Mutating a nanobody against NifZ

A lone tryptophan sits in a loop near the C-terminus of NifZ, a nitrogen fixation protein from Gammaproteobacteria. The site around it includes several strands with hydrophobic side chains and a long loop carrying aspartates and prolines. Every structure and outcome described here was computed, and none was measured in an assay.

The target sequence was: MLIDTLAPGDIIYAADDIVNDGSLPGLPDDALIAEKDRRGVIINTGHLEENPDKVLVLVRFETGVAAGELGPAVACWPDELYIPMDNMN

The starting nanobody was: QVQLVESGGGLVQPGGSLRLSCAASGFTVGSSLMTWVRQAPGKGPEWIAVIFEDGNIFRTDSTKGRFTISRDNAKNTLYLQMTSLKPEDTALYYCAKLHYSRKRRAYRGPGTQVTVSS

Predicted structure:
């Protein structure tokens, strides 16, 4: 994934189910934050200064309840996400 | 067993400073992926900053320049130095031990309350 080509406001998708691993307060442990293929919006990114290949992506996923409604911001690893470039089916 | 206990919260006036502490036991902070997260009343949780095993730091833009994550490996303790505090920083602040895979259970402390009010 070309993380350095992504910007706030860009669309991204969950590569697999994303659950609360216990790090997010206010949600039950193991609560489903985003099911596989859930659409989300990039809020911000960050990377390790010494190794720019280690990045975190802050994402708000659509809740699936109301059109365009976004859930809480979740820090995701790149292997938890995919971009739409190859979704031309 | 793994334990995290936050402390150092309290009531502070706008523009003030606080340093939060997160005392860890059952694992080594200096070789762990550590983070601070907060939850304000009526809002979803908000990630603040991460410190990696090598000491490098990621942080959000919303607190950029005001909040600094750090650690003292000799005391096995994680810190969040907060300055120029604003009422919107009022929240319950948690430290957590993360893994690079969400399939591994993160550990999170019970939190310490920070209230910024006149």
């Amino acid at each position: 994934m070309l993380i350095d080509t992504l910007a706030p406001g860009d669309i991204i998708y969950a590569a697999d189910d994303i659950v609360n691993d216990g790090s997010l307060p206010g949600l039950p442990d193991d609560a489903l934050i985003a099911e596989k293929d859930r659409r989300g919006v990039i809020i911000n990114t960050g990377h390790l200064e010494e190794n720019p290949d280690k990045v975190l992506v802050l994402v708000r996923f659509e809740t699936g309840v109301a059109a365009g409604e976004l859930g809480p911001a979740v820090a995701c690893w790149p292997d938890e996400l995919y971009i739409p470039m190859d979704n031309m089916n | 067993q793994v334990q995290l206990v936050e402390s150092g919260g309290g009531l502070v006036q706008p523009g003030g400073s606080l340093r939060l502490s997160c005392a860890a036991s059952g694992f080594t902070v200096g070789s762990s992926l550590m983070t601070w997260v907060r939850q304000a009343p009526g809002k979803g949780p908000e990630w603040i900053a991460v410190i990696f095993e090598d000491g490098n730091i990621f942080r959000t833009d919303s607190t950029k320049g005001r909040f600094t994550i750090s650690r003292d490996n000799a005391k096995n303790t994680l810190y969040l130095q907060m300055t120029s505090l604003k009422p919107e920083d009022t929240a319950l602040y948690y430290c957590a031990k993360l893994h690079y895979s969400r399939k591994r259970r993160a550990y999170r402390g019970p939190g310490t309350q920070v209230t910024v009010s006149s």

Numbering runs sequentially along each chain, with no antibody scheme. In the starting model, the binder's L33, F52 and Y100 surrounded that tryptophan, target W77. CDR2 lay over target L48 and L56, the framework enclosed target P25, and CDR3 arginines reached target D29, D30 and E80. A script chose the mutations, and each candidate was built on and compared with the incumbent, the best design so far.

After F58L, the binder was predicted to bind tighter. In CDR2, the phenylalanine had rested on target G46, H47, L48 and L56. The leucine kept G46 and L56 but otherwise lay further back along the strand, against target N44 and T45. Elsewhere, binder D61 gained a salt bridge to target R60, and binder R105 a hydrogen bond to the backbone of target N20. A smaller hydrophobic side chain may have let the whole nanobody settle more favorably. This candidate became the incumbent.

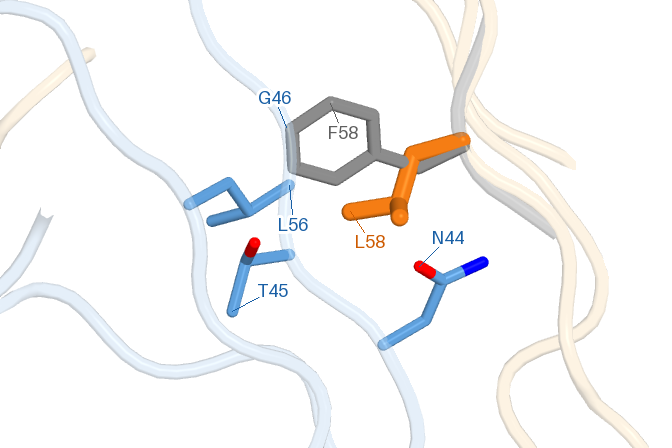
F58L near target N44, T45, G46 and L56, with the old binder superimposed on the new pose, the old side chain gray, the new one orange and target residues blue. These views use one predicted model apiece and draw its polar contacts as dashes; the text counts only contacts that most of the models share.

R102D was likely a severe setback. This CDR3 arginine had lain against target I18, V19 and D21, hydrogen-bonded to the backbone of A75 and formed a salt bridge with E80. The mutant could not be placed reliably on the target. Presumably a short, negative side chain both failed to span that space and was repelled by the nearby carboxylates.

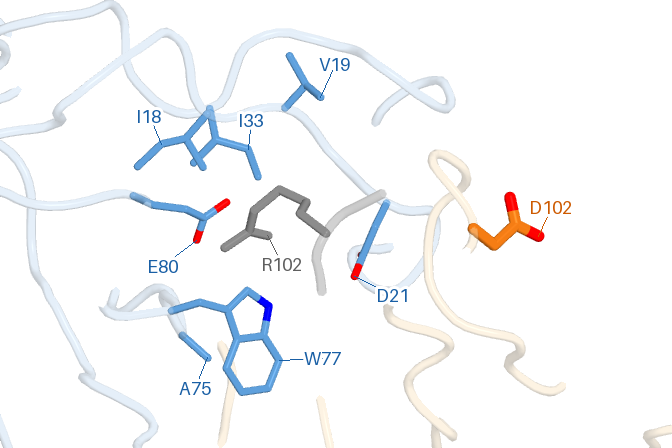
R102D superimposed on the earlier pose, among target I18, V19, D21, A75 and E80.

The L58H mutant was expected to bind less avidly than the incumbent. Where leucine had touched target N44, T45, G46 and L56, histidine retained only G46. Neighboring CDR2 residues also lost contacts with target H47 and L48, and a new one between binder P45 and target P72 evidently did not compensate. The flat, polar ring seemed a poorer fit than an aliphatic side chain, and leucine stayed.

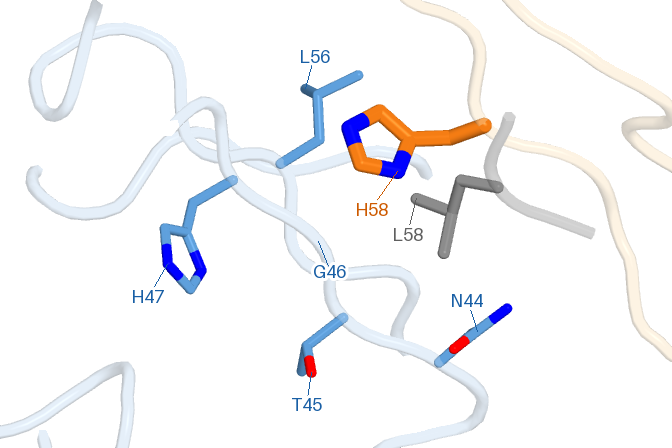
L58H beside target N44, T45, G46, H47 and L56.

After F52M+R102H, the binder was predicted to bind more loosely. In CDR2, F52 had covered target G46, H47, L48 and L56, whereas methionine reached only L48. Histidine at 102 remained well surrounded and hydrogen-bonded to target A75 and E80, but the salt bridge to E80 was gone, as was the one from binder D61 to target R60. Either the reduced packing or the lost charge could have been responsible, and neither mutation was kept.

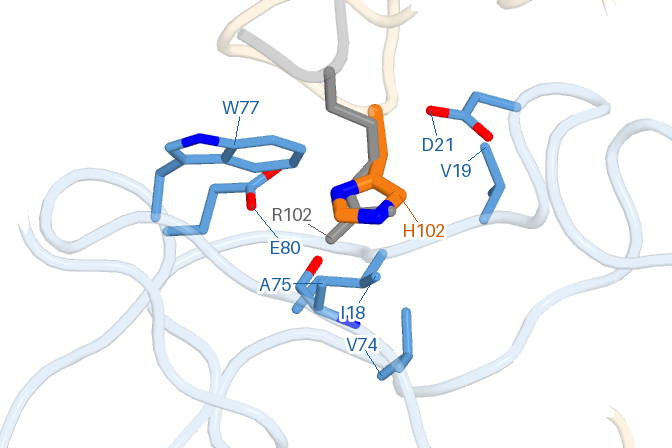
R102H among target I18, D21, V74, A75 and E80.

V50A+L98I was likely an improvement. Alanine at 50 in CDR2 gave up most of the valine's contact with target L56. In CDR3, L98 had only grazed target D21 and S23, while isoleucine leaned against target W77. Branching nearer the backbone may have presented a better surface to the indole, or the alanine may have made useful room, but their contributions could not be separated. Binder R102 lost its contact with target I18. Both mutations were carried forward.

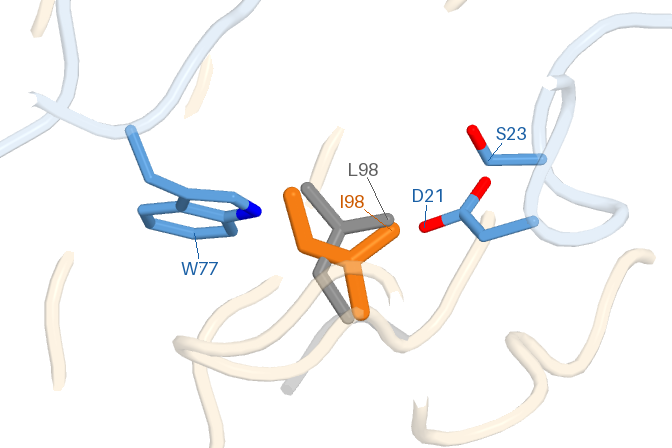
L98I near target D21, S23 and W77.

The E53W mutant was predicted to bind far less avidly than the incumbent. This CDR2 glutamate had scarcely reached target L48, and the tryptophan lay against target K54. The contacts did not explain so large a loss, although a bulky ring may be awkward at this edge of the interface.

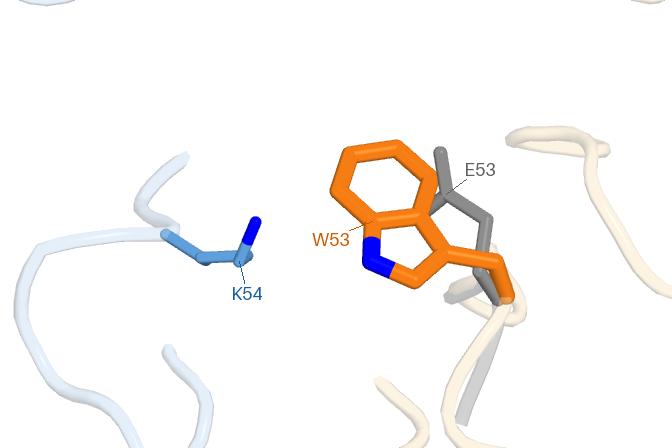
E53W beside target K54, with the old binder superimposed on the new pose.

After N56S+I98L, the binder was expected to bind much as before. Serine at 56 in CDR2 preserved the asparagine's hydrogen bond to the backbone of target H47. The restored leucine at 98 only brushed target D21, S23 and W77, so the isoleucine's closer contact with W77 appeared dispensable in this combination. The incumbent stayed.

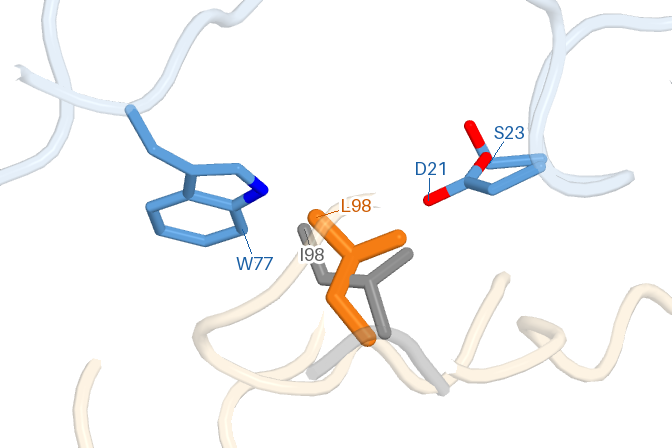
I98L near target D21, S23 and W77.

N56S alone was likely a setback. This time the serine, shorter than asparagine, missed the hydrogen bond to target H47. Binder R105 also lost its salt bridge to target D30, although binder R102 regained target I18. Since this candidate differed from the previous one only at 98, the cost of serine apparently depended on a residue in another loop. That was also a reason not to assume isoleucine was inherently the better choice there.

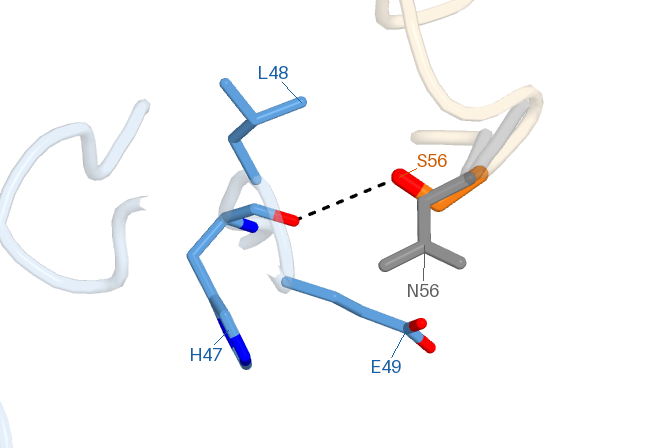
N56S beside target H47, L48 and E49.

The Y100Q+R105I mutant was expected to bind far less avidly than the incumbent. Within CDR3, Y100 had rested on target K54 and W77, while R105 had formed salt bridges with target D29 and D30 and hydrogen bonds to the backbone of N20 and D21. No dependable pose emerged for the mutant. Glutamine lacks an aromatic face and isoleucine cannot pair with a carboxylate, so either change might have done the damage.

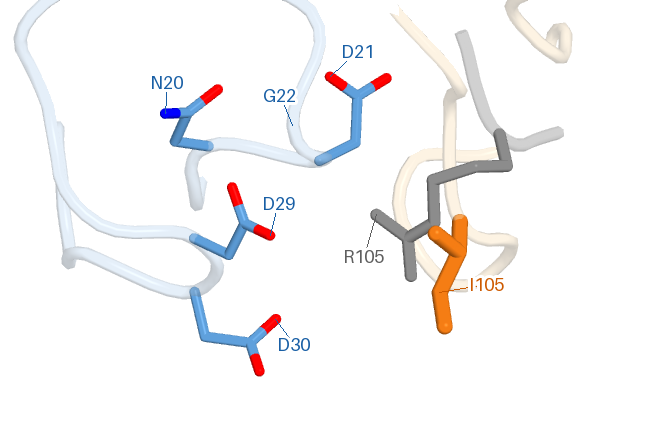
R105I near target N20, D21, G22, D29 and D30.

After E53K+A106V, the binder was predicted to bind much more loosely. A106 in CDR3 had nestled against target D21, G22 and S23, close enough for a main-chain hydrogen bond with D21, whereas binder E53 had only skimmed target L48. The mutant had no convincing placement. Valine may have crowded the close backbone pairing, but the charge reversal at 53 could not be dismissed, particularly after the result with E53W.

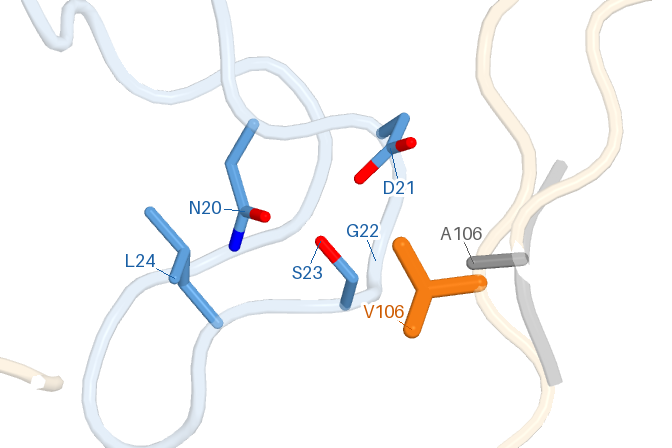
A106V superimposed on the earlier pose, against the target loop from N20 to L24.

Y100W was likely an improvement. The tyrosine had lain against target K54 and W77. The larger indole spread across target L48, K54, V55 and L56, and the backbone at both binder positions 99 and 100 now hydrogen-bonded to target W77. Binder R102 recovered target I18 and added a hydrogen bond to the backbone of V19, while binder L33 lost touch with W77. Fuller coverage of this largely hydrophobic patch plausibly helped seat the rest of CDR3. This candidate became the incumbent.

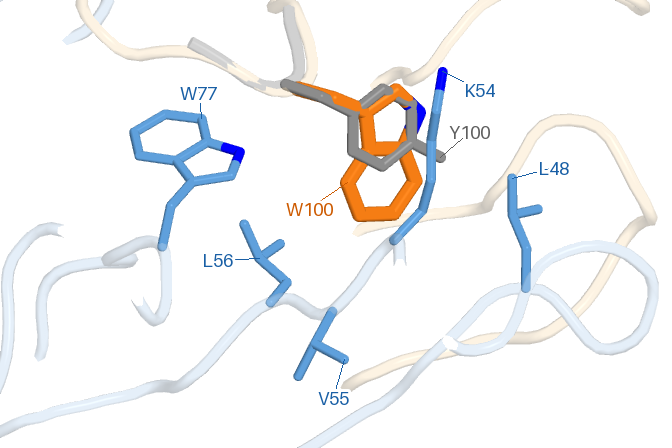
Y100W among target L48, K54, V55, L56 and W77.

The A96M mutant was predicted to bind far less avidly than the new incumbent. The alanine, at the base of CDR3, had made only glancing contact with target S23, and the mutant gave no trustworthy pose. With so little contact to lose, the likelier explanation was that methionine's bulk obstructed the target loop or disturbed the nanobody's own packing.

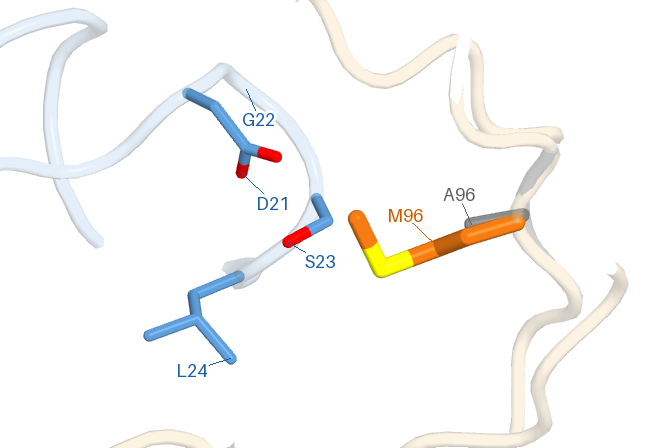
A96M superimposed on the earlier pose, near target D21, G22, S23 and L24.

After L58Y+A106S, the binder was expected to bind much more weakly. Binder L58 had fitted against target N44, T45 and L56, and binder A106 against target D21, G22 and S23. The mutant could not be positioned with confidence. Tyrosine put a ring back where phenylalanine and histidine had both fared worse than leucine, and serine added a hydroxyl where the backbones met. Either could have been costly.

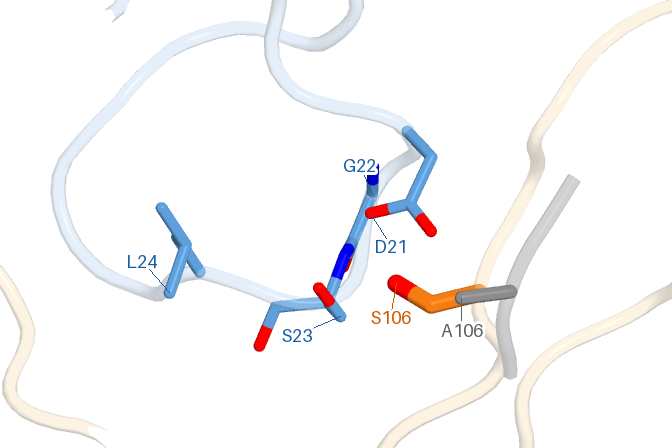
A106S superimposed on the earlier pose, beside target D21, G22, S23 and L24.

D54Y was likely a major setback. This CDR2 aspartate had touched target L48 and hydrogen-bonded to the backbone of E49. Tyrosine lay against target L48 and E50 without that bond, and binder R105 lost its salt bridge to target D30. In the starting model the aspartate had sat near the like charge of E50, but any relief from removing it was apparently outweighed by the lost hydrogen bond or the added bulk.

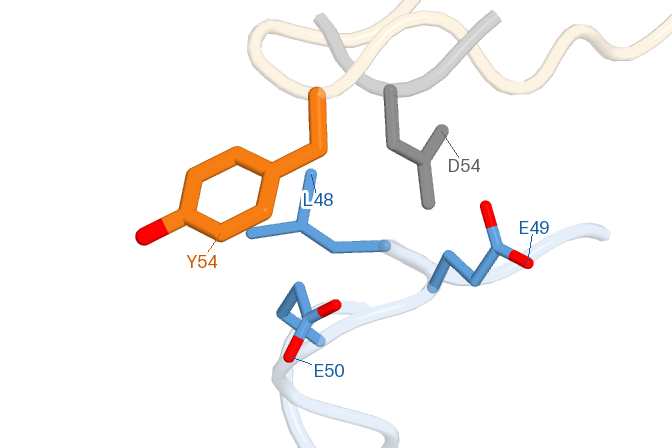
D54Y beside target L48, E49 and E50.

The W100F+R102Y mutant was expected to bind much less avidly than the incumbent. Binder W100 had covered the patch around target L48 and L56, while binder R102 had linked target V19, A75, W77 and E80. No reliable complex was found. The smaller ring at 100 probably covered less, and tyrosine at 102 could not supply a salt bridge, but the blame could not be divided.

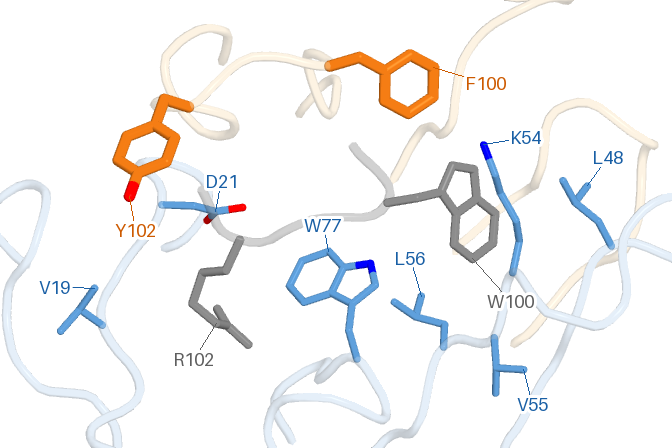
W100F+R102Y superimposed on the earlier pose, among target V19, D21, L48, K54, L56 and W77.

After W100D, the binder was predicted to bind far more loosely. The indole that had covered target L48, K54, V55 and L56 was gone, and no credible pose remained. Pairing with K54 might have seemed possible, but a carboxylate is costly to desolvate beside leucine and valine, and it offers little surface in return.

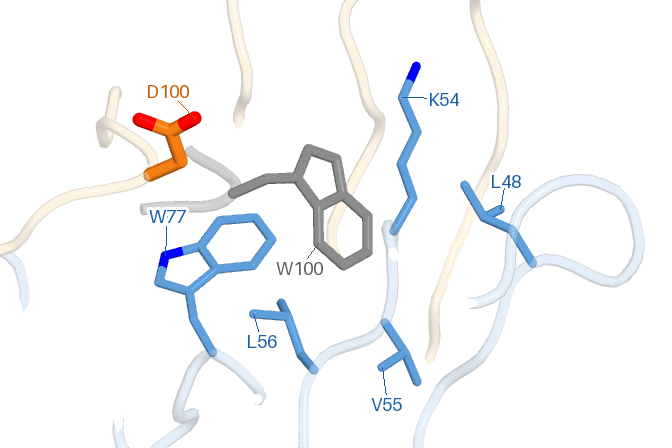
W100D near target L48, K54, V55, L56 and W77.

W100G was likely a large setback. Glycine hardly reached target K54 and W77, and its backbone did not make the hydrogen bond to W77. Binder R102 lost its contact with W77 and its hydrogen bond to target V19, and binder R105 lost its salt bridge to target D29. Contacts gained from binder L33 to target W77 and from binder A96 to target S23 did not make up the difference. The spread of these losses suggested that the tryptophan also helped hold CDR3 in shape.

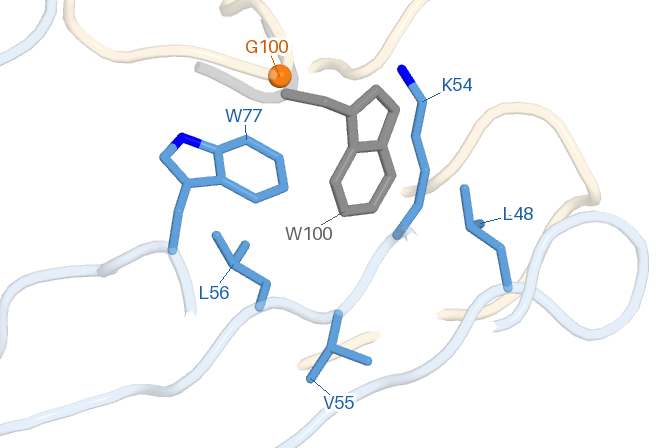
W100G near target L48, K54, V55, L56 and W77.

The best design was therefore V50A+F58L+L98I+Y100W. It was predicted to bind far better than the starting nanobody, although its interface was modelled with only moderate confidence.

Its sequence was: QVQLVESGGGLVQPGGSLRLSCAASGFTVGSSLMTWVRQAPGKGPEWIAAIFEDGNILRTDSTKGRFTISRDNAKNTLYLQMTSLKPEDTALYYCAKIHWSRKRRAYRGPGTQVTVSS

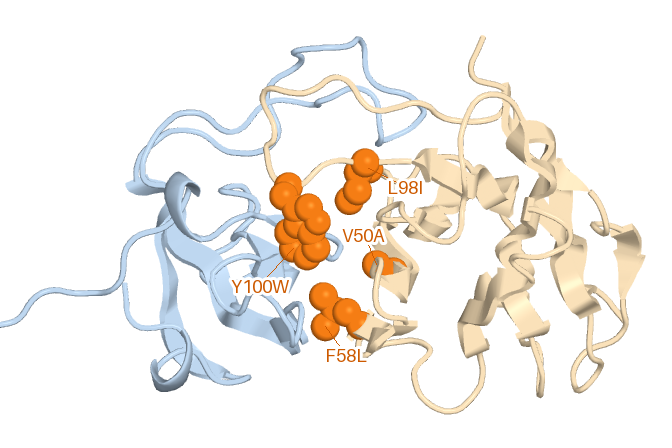
The final complex, with the target pale blue, the binder pale orange and the side chains of V50A+F58L+L98I+Y100W as orange spheres.

Against this face of NifZ, the predictions favored a CDR3 combining a large aromatic with positive charge. Tryptophan did best at 100, over target L48, K54, V55 and L56, with arginine at 102 for target E80. Arginine at 105 paired with target D29 and D30, though it was never mutated alone. Alanine suited 96 and, on the evidence of paired mutations, 106, where the backbones met. Alanine at 50 and isoleucine at 98 were favored as a pair, but neither was a substantial contact in the final model.

In CDR2, the predictions favored leucine at 58 and probably phenylalanine at 52 for covering the target strands, with aspartate at 54 and asparagine at 56 to hydrogen-bond to the target backbone. The framework went untested but supplied much of the interface: binder V37, Q39, P45, Y94 and R108 around target P25, binder W47 on target L58, V74 and A75, and binder D61 opposite target R60. The changes to avoid, by these predictions, were acidic residues at 100 or 102, loss of the large side chain at 100, rings at 58, and added bulk at 53, 54, 96 and possibly 106.